# Fitting a minibinder to a Microvirga RES family protein

The starting design was a 79-residue minibinder modeled against a RES family NAD+ phosphorylase from Microvirga. All structures and binding effects described here were computed, and none has been tested at the bench.

Target sequence: MPPHATPPLPPAWLNSSKLPVEVVSAGTSLFRVHRHTFDPVFFGPGAGKPAAYRFDAPNGEYGVLYIGFELESAFVETLLRNPAVRLVSQSEIDERHWTEFQTTRELRLAMMHGNGLSTMGATAIVTSGGYPRSRAWSHAIWSHPDSVDGIAYQSKHDPERKCIALFDRAADAINLHNGPQPFNTSWIAETLKHYGKGLDVS

Starting binder: MRRKIDEEELRRSLSKLDPGQVLVDLNRDYSLEELKIVMRIMESLVPGMEAVSLSDEDGWRVFRYRLNGRPKVTAVAIA

Predicted structure:
């Protein structure tokens, strides 16, 4: 069996050890990009709906809110998902607002990047590969005795951008701080330039 | 012009991509004036294309053209 061909399952010993924890201080800004017609606070996928995203609960045990440590993290995860696309649609950007949350307390996040991967018996494929194994890890972390608030991971679209899968047990840990608001035009220009993309204004 | 335009390479790109998509890459390597020349070459290579304008507007390089009568607008951040 070649290494990295199949993402590992959570090891049996995971519950008997401490999770590697990354701490986010109270008063920290976190960012979400969302359609402007939707509430920016949504721990999905919602009652009775099947799992849709990477770290969603496998059987609806909990809700998950996806946020970025930076606005760029949230932008990449929403609008730059297909690397083969050279032009980003102005209308797709216009359909989205961004919202800045601010943490009201410390968040404790399972560090699913860097040396946290090895510490938990994971590899990077858990955060970039097939969703069923990622969801098994999400459930193992959510149910872990350390009762962490969520998962910190790197975007597969730009590993320099960190993201959070925040569990609904931490719903009271974030407040709306700024927005929802449309994107600033100069910010879009700088960000698209950084990623080698153009804008389709048609 | 820093690099001579390879019309065969440009023709191959344009068989798969719209002119605006091709210009995203070329904007890295060419000035505004050089890109105006590139647009005229693309106009001759792409059936139904009409180049309208290329100008720098508020930090964007804006390409306006028509493709089979339909207006197209592509903006790239100025390099």
């Amino acid at each position: 069996m070649p290494p990295h061909a199949t993402p590992p399952l959570p090891p049996a010993w995971l519950n008997s050890s401490k999770l590697p924890v990354e701490v986010v201080s109270a008063g920290t800004s976190l960012f979400r990009v969302h359609r402007h017609t939707f509430d920016p606070v949504f721990f999905g996928p919602g009652a009775g709906k099947p799992a849709a995203y990477r770290f969603d609960a496998p059987n609806g045990e909990y809700g998950v809110l996806y946020i970025g440590f930076e606005l760029e993290s949230a932008f990449v995860e929403t609008l730059l998902r297909n690397p083969a696309v050279r032009l980003v649609s102005q209308s797709e950007i216009d359909e989205r607002h961004w919202t800045e949350f601010q943490t009201t307390r410390e968040l404790r996040l399972a560090m699913m990047h860097g040396n946290g991967l090895s510490t938990m018996g994971a590899t990077a494929i858990v955060t970039s590969g097939g969703y069923p194994r990622s969801r098994a890890w999400s459930h193992a972390i959510w149910s872990h005795p350390d009762s962490v608030d969520g998962i910190a991971y790197q975007s597969k679209h730009d590993p320099e951008r960190k993201c959070i899968a925040l569990f609904d047990r931490a719903a009271d840990a974030i407040n709306l701080h700024n927005g929802p608001q449309p994107f600033n035009t100069s910010w879009i220009a700088e960000t698209l330039k950084h990623y080698g993309k153009g804008l389709d204004v048609s | 012009m820093r690099r001579k335009i390879d019309e065969e390479e440009l023709r191959r790109s344009l068989s798969k991509l719209d002119p605006g998509q091709v210009l995203v890459d070329l904007n890295r390597d060419y000035s505004l004036e050089e890109l105006k020349i590139v647009m005229r070459i693309m106009e001759s290579l792409v059936p139904g294309m009409e180049a309208v304008s290329l100008s720098d507007e508020d930090g964007w390089r804006v390409f306006r053209y028509r493709l089979n009568g339909r207006p197209k607008v592509t903006a790239v951040a100025i390099a």

The binder's third strand lay alongside the end of the target chain, with V73 and A75 making backbone hydrogen bonds to target V201 and L199, respectively. On that same strand, T74 met target L87 and A77 met target A189. From the binder's second strand, W60 reached a hydrophobic patch formed by target I188, A189 and L199.

The binder's second helix supplied the rest: Q21 rested against target L87, V24 touched target K197, and D25 formed a salt bridge with target R86. Each mutant was built from, and compared with, the best design up to that point, called the incumbent.

## Helix 2, its neighboring loop and strand 3

Predicted binding for the L17E mutant seemed about level with the incumbent. The binder's loop leucine had only grazed target R86, and glutamate found no steady partner. Binder D18 took over the R86 salt bridge from D25, while Q21 and V24 lost their contacts. The new pairing may have offset those losses.

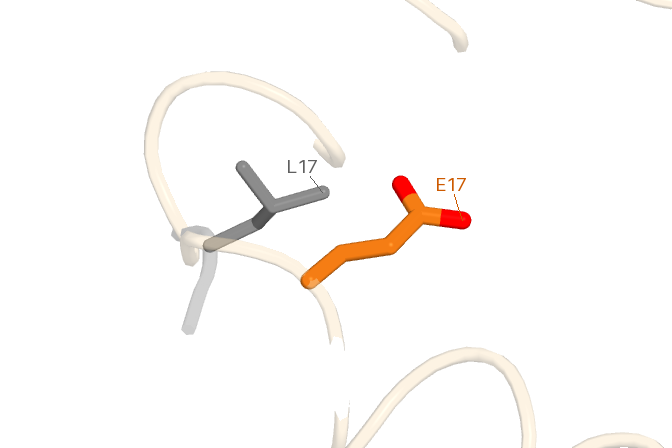
L17E, with the old binder laid onto the new pose, the old side chain gray and the new one orange; target residues, blue in these close-ups, are too distant to appear here. Throughout, dashed lines are the polar contacts of just the one model drawn; some don't hold up in repeat predictions, and the text doesn't count them.

In the computational screen, V76P was predicted to weaken binding severely. The valine, in strand 3, had made only slight contact with target G198, yet the mutant could not be placed reliably on the target. Proline lacks a backbone NH and fits poorly within a sheet, so it probably distorted the strand that pairs with the target.

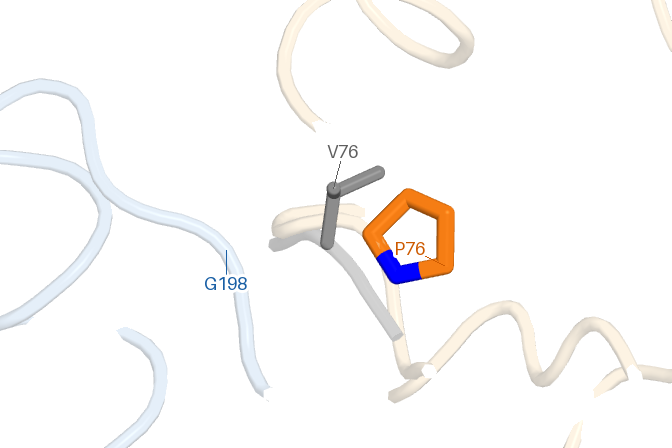
V76P, shown with target G198.

Relative to the incumbent, Q21F weakened the modeled association. Glutamine had leaned on target L87 from helix 2, and a phenyl ring might seem a natural partner for leucine. The model, however, found no trustworthy arrangement for the complex. The rigid ring may have been too bulky for this spot.

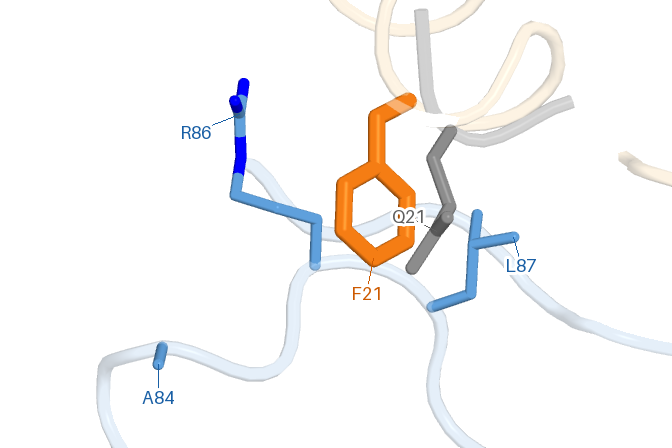
Q21F, shown with target A84, R86 and L87.

With A75Y, recognition of the target was expected to deteriorate. Alanine had bonded to target L199 through its backbone, and with tyrosine the binder's placement became uncertain. Tyrosine can make the same backbone bonds, so a likelier problem was fitting its ring where the two strands meet.

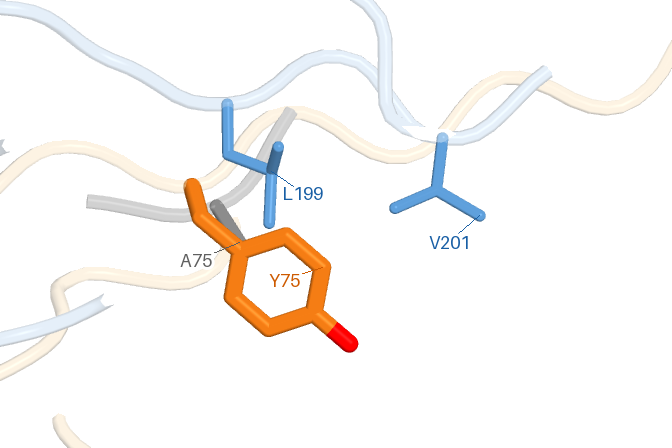
A75Y, shown with target L199 and V201.

## Along strand 3

For K72Y, the model expected binding to hold roughly steady. Lysine and tyrosine alike only brushed target S202, suggesting that this side chain mattered little to the interface. Binder L17 settled against target R86, but the replacement brought no clear benefit and was not kept.

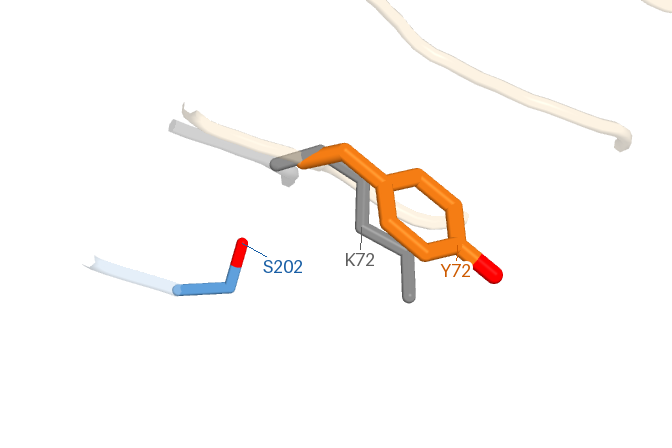
K72Y, shown with target S202.

Computed binding strength for the T74V mutant was higher than for the incumbent, which it replaced. Both side chains sat against target L87. Valine has nearly the same shape as threonine, with a methyl in place of the hydroxyl, which plausibly made it a better neighbor for leucine. Binder Q21 also gained a hydrogen bond to the backbone of target R86.

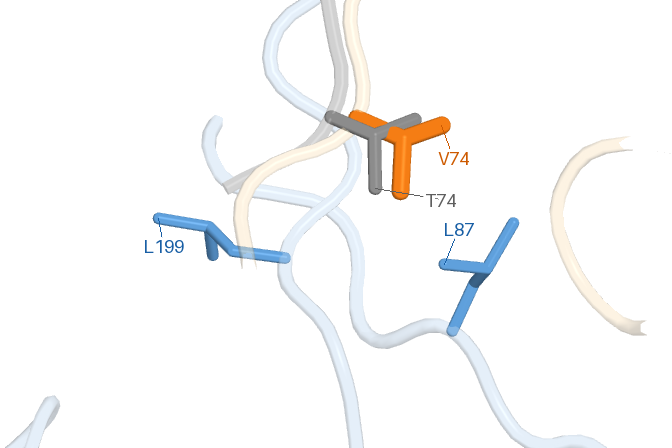
T74V, shown with target L87 and L199.

## Helix 2 and the tail of the binder

The screen predicted that G20P would weaken binding sharply. This helix 2 glycine had lain at the very edge of contact with target L87, and the proline mutant had no dependable docked structure. Proline adds bulk and restricts the backbone, and either could have disturbed the helix's approach.

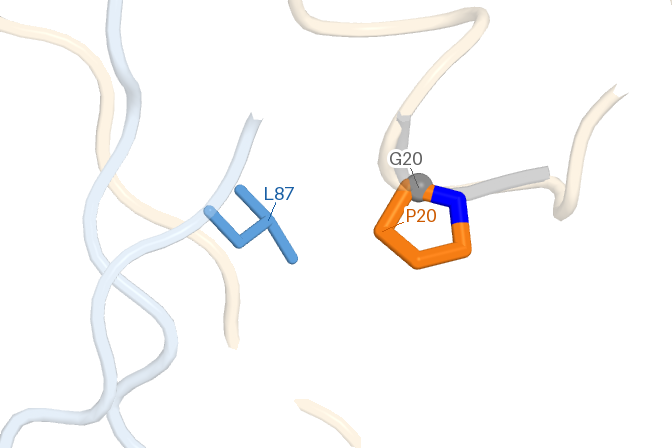
G20P, shown with target L87.

Compared with the incumbent, A77E greatly weakened the predicted association. Alanine had nestled against A189 in a target helix, whereas glutamate left the binding mode unresolved. A negative charge may have been poorly suited to a nonpolar contact beside target E190, even with target K193 nearby.

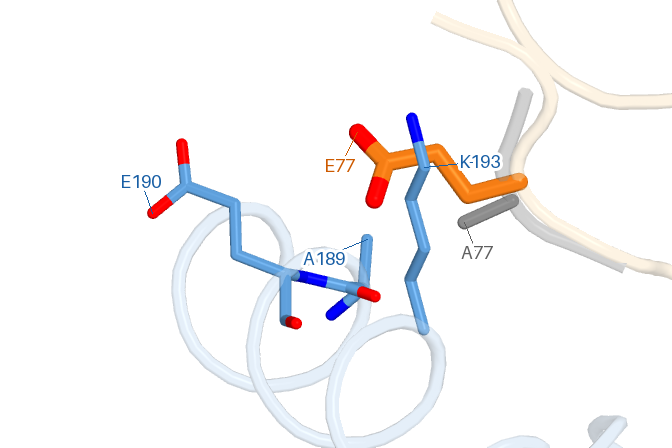
A77E, shown with target A189, E190 and K193.

Recognition was expected to improve with Q21S, and this mutant became the incumbent, carrying V74 with it. Glutamine had touched target R86 and L87 and hydrogen-bonded to the R86 backbone. Serine kept only the packing against R86, so the contacts alone did not explain the gain. Together with the phenylalanine result, it suggested that a smaller residue let the helix sit more comfortably.

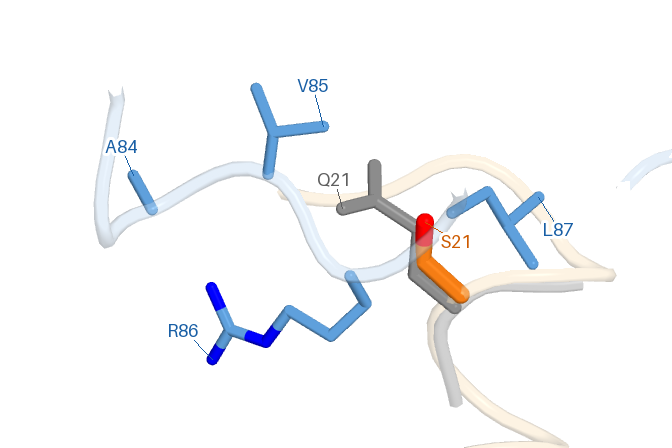
Q21S, shown with target A84, V85, R86 and L87.

For G20A, the model expected binding to fall steeply. The added methyl made fuller contact with target L87 than glycine had. Elsewhere, binder W60 gained contact with target I188, while V24 lost its contact with target G198. Alanine normally suits a helix, so the penalty may have come from wedging the helix out of position. Making a new contact did not guarantee a better fit.

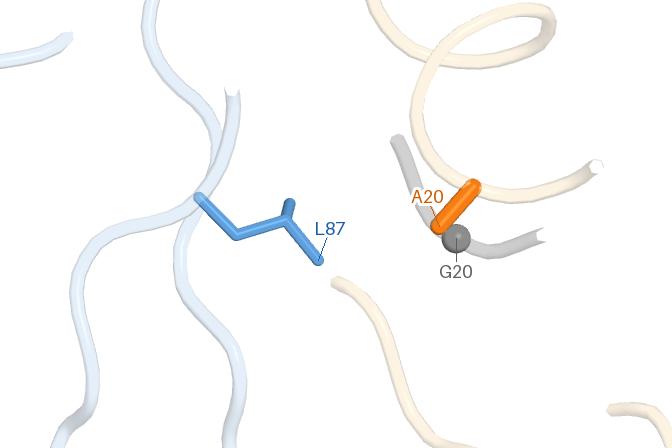
G20A, shown with target L87.

The I78Q mutant appeared about even with the incumbent in predicted binding. In the loop after strand 3, neither isoleucine nor glutamine did more than skim target K193. With so little contact, the switch to a polar side chain apparently mattered little, and isoleucine stayed.

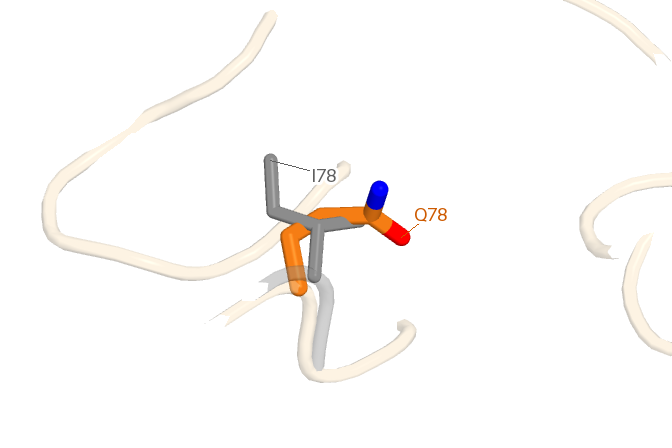
I78Q, with no target residue near enough to be drawn.

## Around the target's R86 and L87

In the screen, V74T was predicted to weaken binding. This reversal restored the original threonine, now alongside S21, and it still touched target L87. Valine was thus favored with either glutamine or serine at binder position 21, supporting the inference that L87 prefers a nonpolar partner here.

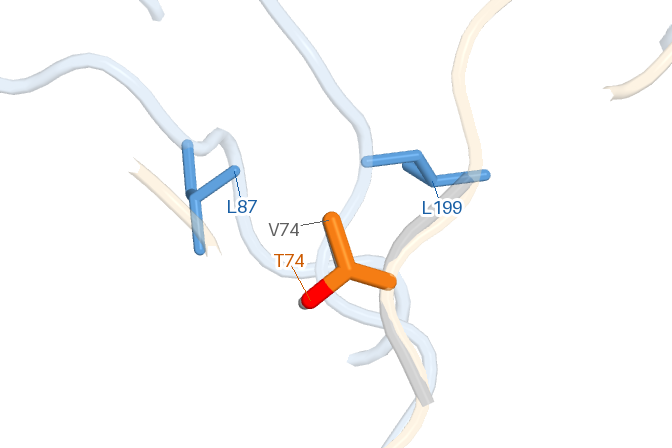
V74T, shown with target L87 and L199.

Against the incumbent, D25W made the modeled association much weaker. Aspartate had both packed against target R86 and formed a salt bridge with it. Tryptophan kept the packing but could not supply the charge. Losing the ion pair probably hurt, and unlike in L17E no other acidic residue stepped in, though the ring's bulk may also have contributed.

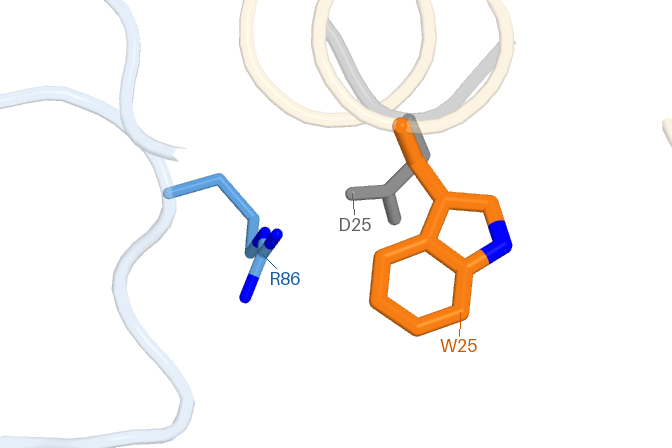
D25W, shown with target R86.

With G20M, recognition was forecast to deteriorate badly. Where glycine had just reached target L87, methionine yielded no credible bound arrangement. Rigid proline, small alanine and flexible methionine had all carried large penalties, which suggested that there was little room for any side chain.

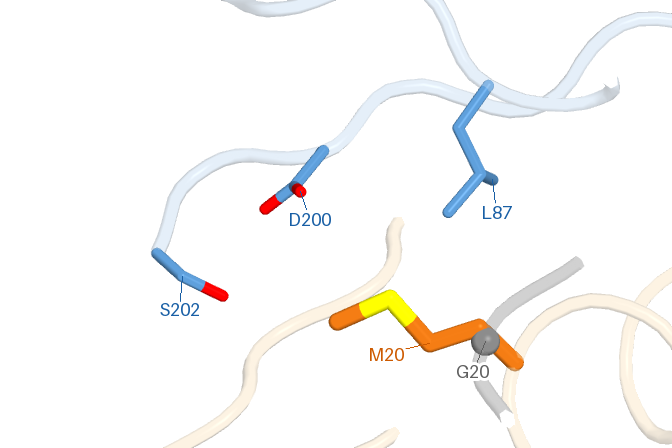
G20M, shown with target L87, D200 and S202.

## Strand 3 beside the target helix

For A77Y, the model expected binding to rise, and the replacement was kept. Tyrosine preserved alanine's contact with target A189 and extended it to E190 and K193. An uncharged ring can lie against the aliphatic portions of those charged side chains, which may explain why tyrosine was favored where glutamate was not.

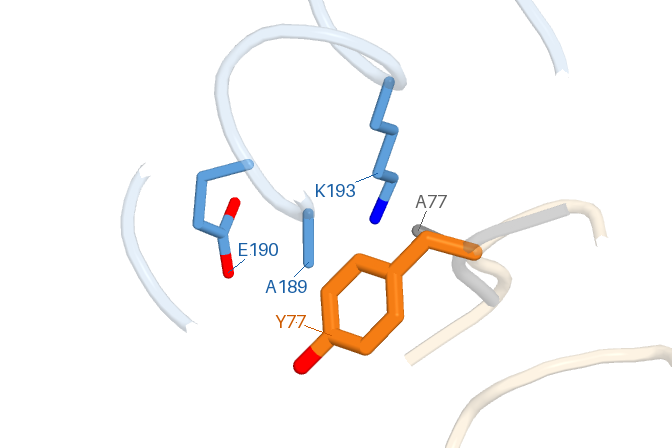
A77Y, shown with target A189, E190 and K193.

## What this target wants

The best design overall was Q21S + T74V + A77Y, predicted to bind far better than the start, with a confidently modeled interface.

Final binder: MRRKIDEEELRRSLSKLDPGSVLVDLNRDYSLEELKIVMRIMESLVPGMEAVSLSDEDGWRVFRYRLNGRPKVVAVYIA

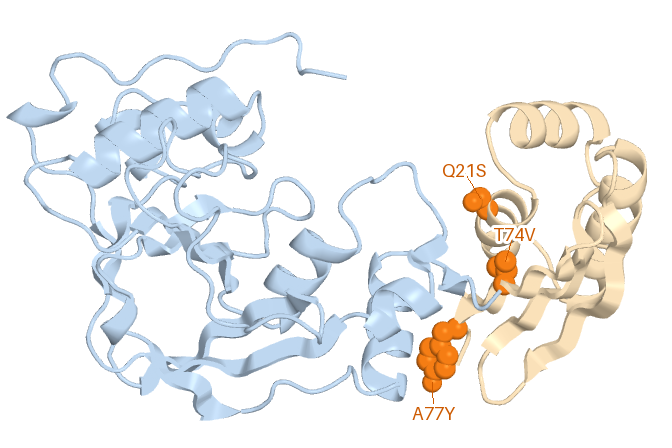
The final complex, with the target pale blue, the binder pale orange and the side chains that differ from the start as orange spheres.

The predictions favor an intact strand pairing, with the backbone of binder V73 and A75 bonded to target V201 and L199. Along that strand, they prefer nonpolar valine at 74 against target L87, small alanine at 75, and tyrosine at 77 across the target helix. Binder W60 covered target A189 and L199 in the final model, although alternatives were never tried.

On the binder's helix 2, the predictions favor glycine at 20, a small serine at 21 and acidic aspartate at 25 to pair with target R86. Binder L17 and V24 added packing around that arginine. Positions 17, 72 and 78 each tolerated the one replacement tested.

The changes to avoid, on these predictions, are adding a side chain at 20, placing large aromatic rings at 21, 25 or 75, putting proline at 76 and introducing a negative charge at 77.